# Antibody variants against a Bacillales 3D domain-containing protein

The target is a 3D domain-containing protein from Bacillales: NVSKEVTVTATAYSKEEPGMGHMTASGIDLNDNPRVIAVDPSVIPLGSRVYVEGYGEAIAADTGGAIKGNKIDVHLNSAQECYNWGVKQVKVQILD

The starting antibody Fv (numbered sequentially along each chain, with H: for heavy, L: for light and no prefix for the target): VH: QVQLVQSGAEVKKPGASVKVSCKAFGYTFTRLVIHWVRQAPGQGLEWVGWIDPYDGDTNYAQKFQGRVTMTRDTSISTAYMELSRLRSDDTAVYYCARARPHPDALDIWGQGTMVTVSS VL: DIQMTQSPSSVSASVGDRVTIACRASESVLNALNWYQQRPGKAPQLLIYAASNLHSGVPSRFSGSGSGTDFTLTINSLQPEDFATYYCQQGFGYPRTFGGGTKLEIK

In silico complex, binder last:
């Protein structure tokens, strides 16, 4: 089930933040499926199912926002949730 | 209103360095990534890299690695791009642009800074 | 690097015409494809993000379509201010890359 595990710095973002869109790089609409993360595709392939420590299961669906290497951005439904998340080191398990 | 204002045109000799500034207005500077894009006269757009103003992290296109340094000063909401060991083919307009993430789309651009490299 | 190929490189058209511009990626970029307009002497401006989403303030005569490797920008009922150069740009992989541009000229 777990094909790879990486430790990353994880930040958070929300479609509710000013100027944010709701359509991800992979074509997933955050209004339909909000459980996504933004990744560096060379580290975590887009489309991967993942388990993120402290966040849960998600799809690696997005890019951008200074996300490169061992860094991810998790989607949360509100700006308040993003503030509560902060910036932290988490383990990400890539699921096959 | 949101805008990015860049420093003025520069004329440099081969081998010199140039440092272009990009001052942000009308939004929280540390919240969105600044990309740098250049355009040689009569040519298309070429991505140079980005800087995250929050922590100073950077990502450079491989062709500029070792010659470009991007920095920022959060106290004055300003990003900088320095390109060293200039060659005549570095002659271009250099733009800074703000990215709306996920995926990155460059929604606000500076006016551009012409850098001319000639002997 | 993901190469972005635009066609045509230039097009002549009249006010009121419908124009389509193609952009092809050398490998799939999913929906991470943006379109920009650059008027002579000006910085580029965002038109379309994530393949088909119209940027705020952009007239509805502009539209984008496609996914994966093949993308199209369409301008319906061309206006005088639309004579410019158009660029596609992928936001999928690094380095970010642009198409070579399509110059739209008045006929």
């Amino acid at each position: 089930n777990v094909s790879k595990e990486v430790t990353v710095t994880a930040t958070a973002y929300s479609k509710e933040e000013p100027g944010m869109g709701h359509m991800t790089a992979s074509g997933i609409d955050l209004n339909d499926n909000p459980r996504v993360i933004a990744v560096d595709p060379s580290v975590i392939p887009l489309g991967s199912r993942v388990y993120v420590e402290g966040y849960g299961e998600a799809i690696a669906a997005d890019t951008g926002g200074a996300i490169k290497g061992n860094k991810i951005d998790v989607h949360l439904n509100s700006a308040q949730e993003c503030y509560n998340w902060g910036v932290k080191q988490v383990k990400v398990q890539i699921l096959d | 209103q949101v805008q990015l204002v860049q420093s003025g045109a520069e004329v440099k000799k081969p081998g010199a360095s140039v440092k272009v500034s990009c001052k942000a207005f009308g939004y929280t500077f540390t919240r969105l990534v600044i990309h740098w894009v250049r355009q040689a006269p009569g040519q298309g757009l070429e991505w140079v890299g980005w800087i995250d103003p929050y922590d100073g992290d950077t990502n450079y296109a491989q062709k500029f690695q070792g010659r470009v340094t991007m920095t920022r000063d959060t106290s004055i909401s300003t990003a900088y791009m320095e390109l060293s060991r200039l060659r005549s083919d570095d002659t271009a307009v250099y733009y800074c642009a703000r990215a709306r993430p996920h995926p990155d789309a460059l929604d606000i651009w500076g006016q551009g800074t012409m850098v001319t490299v000639s002997s | 690097d993901i190469q972005m190929t635009q066609s045509p490189s230039s097009v002549s058209a009249s006010v009121g015409d419908r124009v389509t511009i193609a952009c092809r990626a050398s490998e799939s970029v999913l929906n991470a494809l943006n379109w920009y307009q650059q008027r002579p002497g000006k910085a580029p401006q965002l038109l379309i993000y994530a393949a088909s989403n119209l940027h705020s303030g952009v007239p509805s005569r502009f539209s984008g379509s496609g996914s994966g490797t093949d993308f199209t920008l369409t301008i319906n009922s061309l206006q005088p201010e639309d004579f410019a150069t158009y660029y596609c740009q992928q936001g999928f992989g690094y380095p970010r890359t642009f198409g070579g541009g399509t110059k739209l000229e008045i006929k």

Structures and outcomes here are computed, not measured: each binding change reflects how a prediction model scores the interface.

## 1. L:Val29

What does tryptophan do in place of L:Val29, a CDR-L1 residue that grazes Ala25?

Result: The mutation is predicted to be beneficial, and this variant becomes the parent. L:Trp29 only brushes Leu46. Elsewhere, H:Pro103 gains contact with Thr24, while H:Arg100 and L:Tyr94 lose hydrogen bonds. These contacts do not clearly explain the gain.

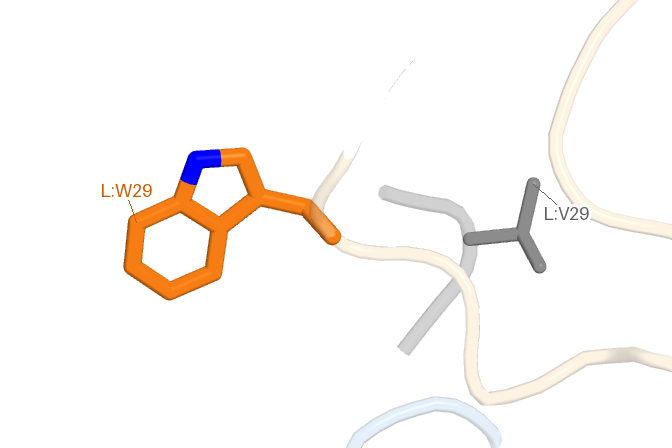
Tryptophan (orange) in place of L:Val29 (gray), with target residues, blue in other close-ups, too distant to draw. In every panel, a dashed line is a polar contact in that particular model; the text counts only contacts that most of the models share.

## 2. H:Asp57 and H:Asn59

In CDR-H2, H:Asp57 forms a salt bridge with Lys68, which H:Asn59 lightly touches. What happens with tryptophan in place of each?

Result: The modelled interaction gets much weaker, and no reliable pose emerges. Lost charge pairing or added bulk could be responsible.

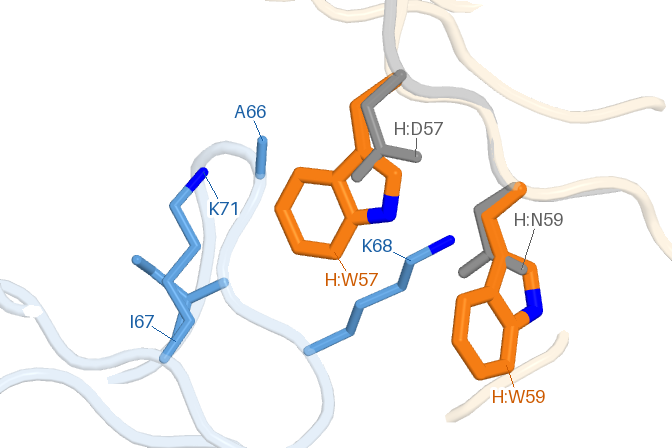
Tryptophans in place of H:Asp57 and H:Asn59, overlaid on the parent's pose near Ala66, Ile67, Lys68 and Lys71.

## 3. L:Asn31, L:Tyr49 and L:Tyr94

L:Asn31 hydrogen-bonds to the backbones of Ala25 and Ser26. Framework residue L:Tyr49 skims Gly21 and His22, and L:Tyr94 skims Gly65 and Ile67. What if aspartate, arginine and histidine, respectively, take their places?

Result: The variant is far inferior by the score. Its placement is uncertain, and no single mutation can be blamed.

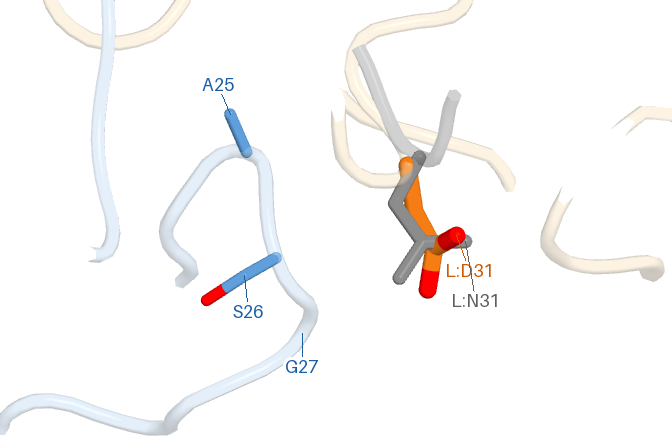
Aspartate in place of L:Asn31, overlaid on the parent's pose beside Ala25, Ser26 and Gly27.

## 4. H:Arg31 and L:Ala32

H:Arg31 makes a salt bridge with Glu17, while L:Ala32 rests against Ala25, their backbones hydrogen-bonded. What about glutamine in place of H:Arg31 and arginine in place of L:Ala32?

Result: The pair is predicted to be strongly deleterious and yields no dependable pose. Arginine may crowd the close backbone contact, though losing the salt bridge could also matter.

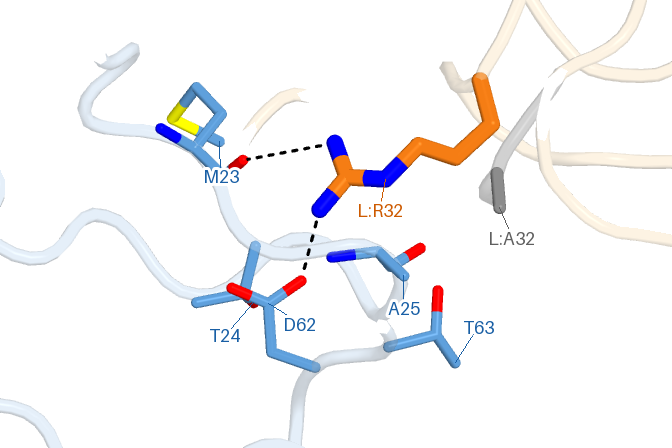
Arginine in place of L:Ala32, with Met23, Thr24, Ala25, Asp62 and Thr63.

## 5. H:Asp104

In CDR-H3, H:Asp104 lies against Gly64 and hydrogen-bonds to the Gly65 backbone. How does glycine fare in its place?

Result: The modelled interaction gets far weaker, leaving the pose unresolved. Glycine removes a carboxylate that probably anchors this target loop, and may also loosen CDR-H3.

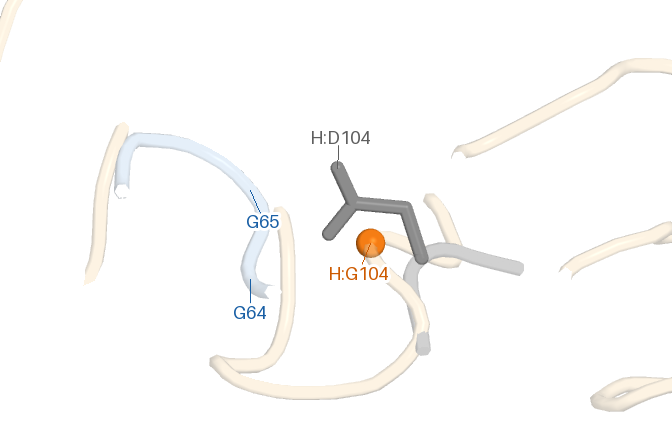
Glycine in place of H:Asp104, beside Gly64 and Gly65.

## 6. L:Phe92 and L:Tyr94

In CDR-L3, L:Phe92 leans on Leu46, and L:Tyr94 grazes Gly65 and Ile67. What follows from tyrosine in place of L:Phe92 and aspartate in place of L:Tyr94?

Result: The pair is predicted to be neutral, so the parent stays. L:Tyr92 keeps Leu46, reaches Pro41 and bonds to Thr63 through its backbone. L:Asp94 makes no steady contact. Both positions may be tolerant, or their effects may cancel.

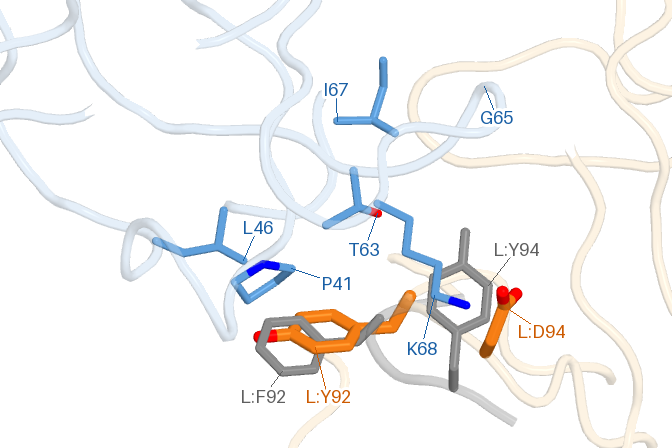
Tyrosine in place of L:Phe92 and aspartate in place of L:Tyr94, near Pro41, Leu46, Thr63 and Ile67.

## 7. H:Pro103

H:Pro103 in CDR-H3 nestles against Thr24 and Ala25. What does tyrosine do in its place?

Result: The variant is far inferior by the score and cannot be placed reliably. Proline's compact ring probably supplies a fit and loop shape that tyrosine cannot.

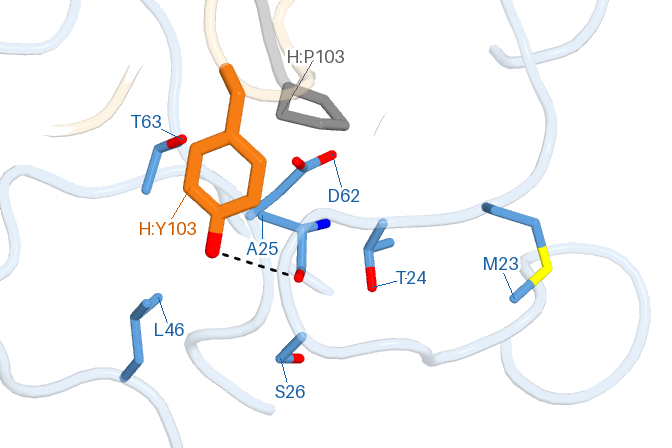
Tyrosine in place of H:Pro103, near Thr24, Ala25, Asp62 and Thr63.

## 8. L:Asn31 and L:Phe92

L:Asn31 hydrogen-bonds to Ala25 and Ser26, and L:Phe92 contacts Leu46. What about glutamine in place of L:Asn31 and methionine in place of L:Phe92?

Result: The modelled interaction gets stronger, and both mutations carry forward. L:Gln31 rests on Ser26 without the old hydrogen bonds, L:Met92 meets Ala25, and H:Arg100 regains its bond to the Gly19 backbone. The flexible side chains may settle better along this loop, but neither earns the credit alone.

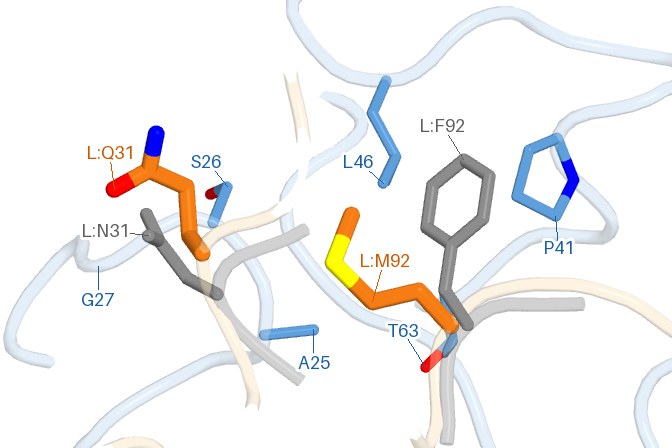
Glutamine in place of L:Asn31 and methionine in place of L:Phe92, near Ala25, Ser26 and Leu46.

## 9. H:Leu32, L:Gly91 and L:Met92

H:Leu32 in CDR-H1 has no steady contact, the L:Gly91 backbone bonds to Thr63, and L:Met92 touches Ala25. What if tyrosine, asparagine and phenylalanine, respectively, take their places?

Result: The variant is superior by the score and becomes the parent. H:Tyr32 brushes Pro18 and Gly19, L:Asn91 keeps the Thr63 bond, and L:Phe92 returns to Leu46. H:Pro101 gains a backbone bond with Gly65 and H:Pro103 adds Thr24 and Asp62, although H:Arg100 and H:His102 lose some contacts. Together, the mutations may help by reseating CDR-H3.

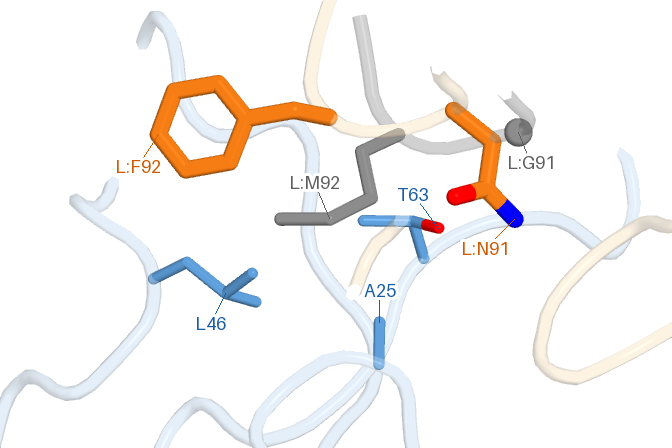
Asparagine in place of L:Gly91 and phenylalanine in place of L:Met92, with Ala25, Leu46 and Thr63.

## 10. L:Ala32

L:Ala32 pairs backbone to backbone with Ala25. What happens with tryptophan in its place?

Result: The mutation is predicted to be strongly deleterious, with no trustworthy pose. Made alone, it suggests that the paired backbones leave little room for a large side chain.

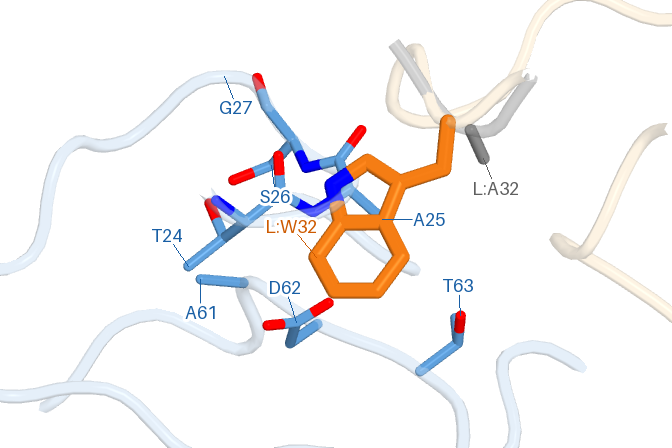
Tryptophan in place of L:Ala32, overlaid on the parent's pose near Thr24, Ala25, Asp62 and Thr63.

## 11. L:Gln31 and L:Ala32

Both residues bond to the Ala25 backbone, and L:Gln31 also touches Gly27. How do asparagine in place of L:Gln31 and leucine in place of L:Ala32 fare?

Result: The modelled interaction gets much weaker. L:Asn31 still bonds to Ala25, but L:Leu32 presses against it without the backbone bond. H:Pro101 and H:Asp104 lose their bonds to Gly65 and Gly64. Leucine's bulk is the likelier cause, since earlier parents carry L:Asn31.

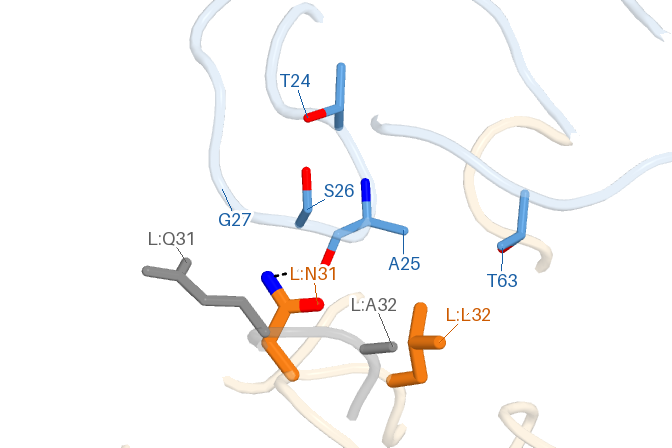
Asparagine in place of L:Gln31 and leucine in place of L:Ala32, near Ala25, Ser26 and Gly27.

## 12. H:Tyr32, H:Arg100 and L:Asn53

H:Tyr32 and H:Arg100 skim the stretch from Pro18 to Gly21, while L:Asn53 in CDR-L2 contacts Met23. What if tryptophan, histidine and leucine, respectively, take their places?

Result: The variant is far inferior by the score and has no settled pose. The parent's modest contacts here do not explain so large a drop.

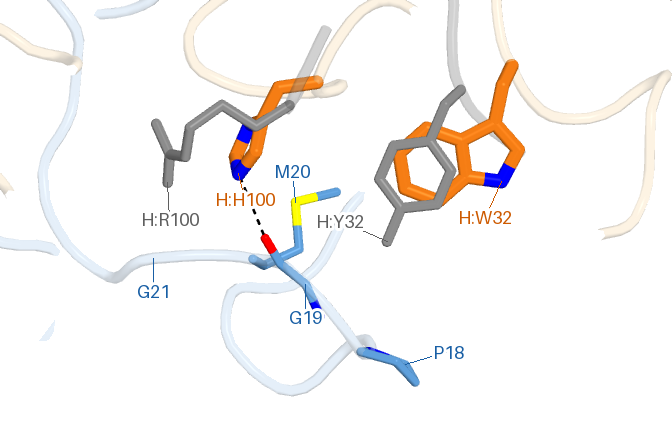
Tryptophan in place of H:Tyr32 and histidine in place of H:Arg100, with Pro18, Gly19, Met20 and Gly21.

## 13. H:Pro103 and L:Tyr49

H:Pro103 sits against Thr24, Ala25 and Asp62, and L:Tyr49 grazes Gly21 and Met23. What about isoleucine in place of H:Pro103 and leucine in place of L:Tyr49?

Result: The pair is predicted to be strongly deleterious, and its pose is uncertain. This fits a need for proline's shape, though the framework mutation may contribute.

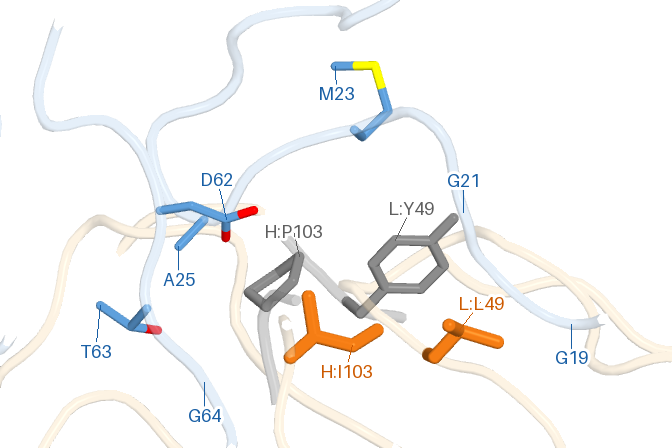
Isoleucine in place of H:Pro103 and leucine in place of L:Tyr49, near Gly21, Met23, Ala25 and Asp62.

## 14. H:Pro101 and H:Pro103

H:Pro101 touches Met20 and shares a backbone bond with Gly65, while H:Pro103 meets Thr24, Ala25 and Asp62. What follows from threonine in place of H:Pro101 and leucine in place of H:Pro103?

Result: The modelled interaction gets far weaker. H:Thr101 keeps the old contacts and adds Tyr13, and H:Leu103 trades Asp62 for a backbone bond with Thr63. Between them, however, H:His102 loses Ala38, Gly64 and its bond to Thr63. One or both prolines probably hold this histidine in position.

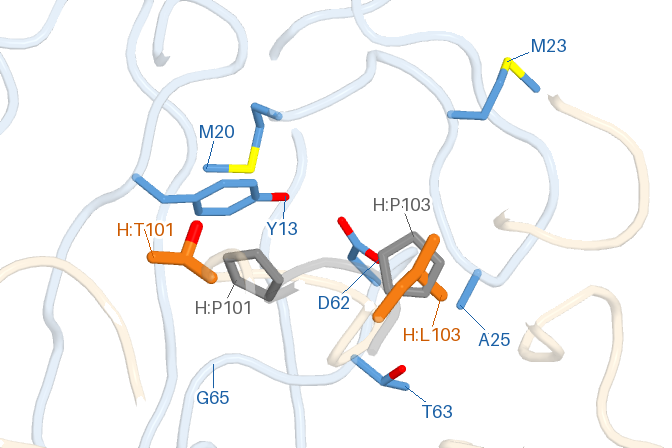
Threonine in place of H:Pro101 and leucine in place of H:Pro103, near Tyr13, Met20, Ala25 and Thr63.

## 15. H:Asp52, L:Asn53 and L:Tyr94

H:Asp52 contacts Ala66, L:Asn53 contacts Met23, and L:Tyr94 bonds to the Ile67 backbone. What if methionine, phenylalanine and histidine, respectively, take their places?

Result: The variant is inferior by the score. The new residues keep those contacts, and L:His94 adds Lys68. However, H:Val33 and H:Pro101 lose their hold on Gly65, and H:Pro103 loses Ala25. These losses may outweigh the gains, which include an H:Trp50 bond to Gly65.

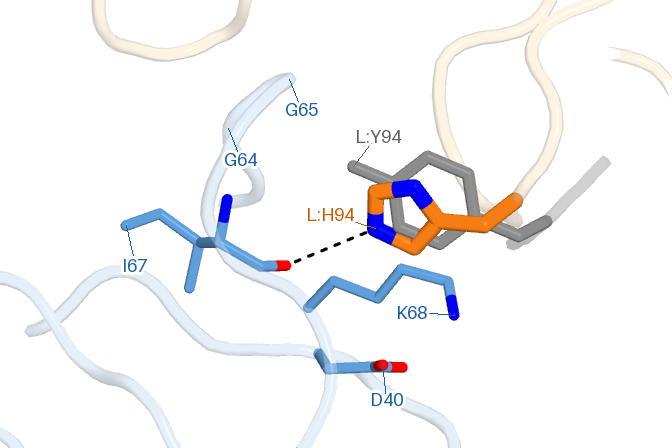
Histidine in place of L:Tyr94, near Gly65, Ile67 and Lys68.

## 16. L:Arg96

L:Arg96 in CDR-L3 only just reaches Thr63 and Gly64. What does aspartate do in its place?

Result: The mutation is predicted to be strongly deleterious, with no reliable pose. Such light contacts do not explain this, but a negative charge may be unwelcome near the loop that carries Asp62 and receives H:Asp104.

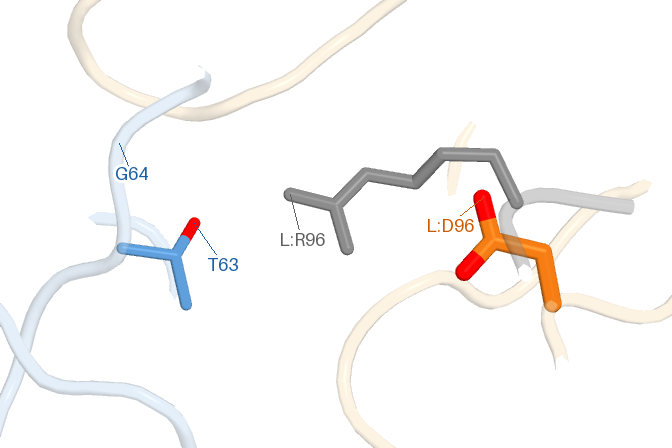
Aspartate in place of L:Arg96, beside Thr63 and Gly64.

## What the predictions favor

Variant 9 is the best overall and far superior to the start by the score. It carries L:Trp29, L:Gln31, L:Asn91 and H:Tyr32, with L:Phe92 restored.

Its sequence: VH: QVQLVQSGAEVKKPGASVKVSCKAFGYTFTRYVIHWVRQAPGQGLEWVGWIDPYDGDTNYAQKFQGRVTMTRDTSISTAYMELSRLRSDDTAVYYCARARPHPDALDIWGQGTMVTVSS VL: DIQMTQSPSSVSASVGDRVTIACRASESWLQALNWYQQRPGKAPQLLIYAASNLHSGVPSRFSGSGSGTDFTLTINSLQPEDFATYYCQQNFGYPRTFGGGTKLEIK

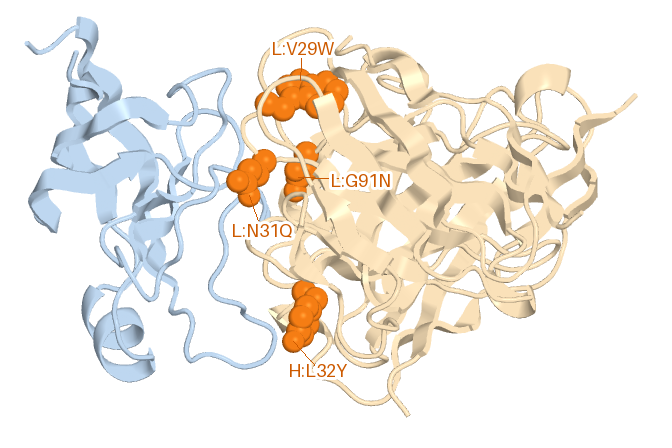
The final complex, with the target pale blue, the binder pale orange and side chains that differ from the start as orange spheres.

Its confidently predicted interface centres on CDR-H3. H:His102 sits against Tyr13, Ala38 and Gly64 and hydrogen-bonds to Thr63 and Asp73. The predictions favor keeping it between the rigid H:Pro101 and H:Pro103, with the H:Asp104 carboxylate gripping the target's glycine-rich backbone.

On the light chain, they favor small L:Ala32 against Ala25, a neutral amide at L:31, a large, mostly nonpolar side chain at L:92, and arginine over aspartate at L:96. In CDR-H2, the best design keeps aromatic H:Trp50 on Ala66 and Lys68, and acidic H:Asp57 paired with that lysine.

The predictions disfavor bulk at L:32 or H:103, glycine at H:104, and paired tryptophans at H:57 and H:59. Extra contacts alone do not ensure a stronger modelled interaction, especially when CDR-H3 loses part of its grip.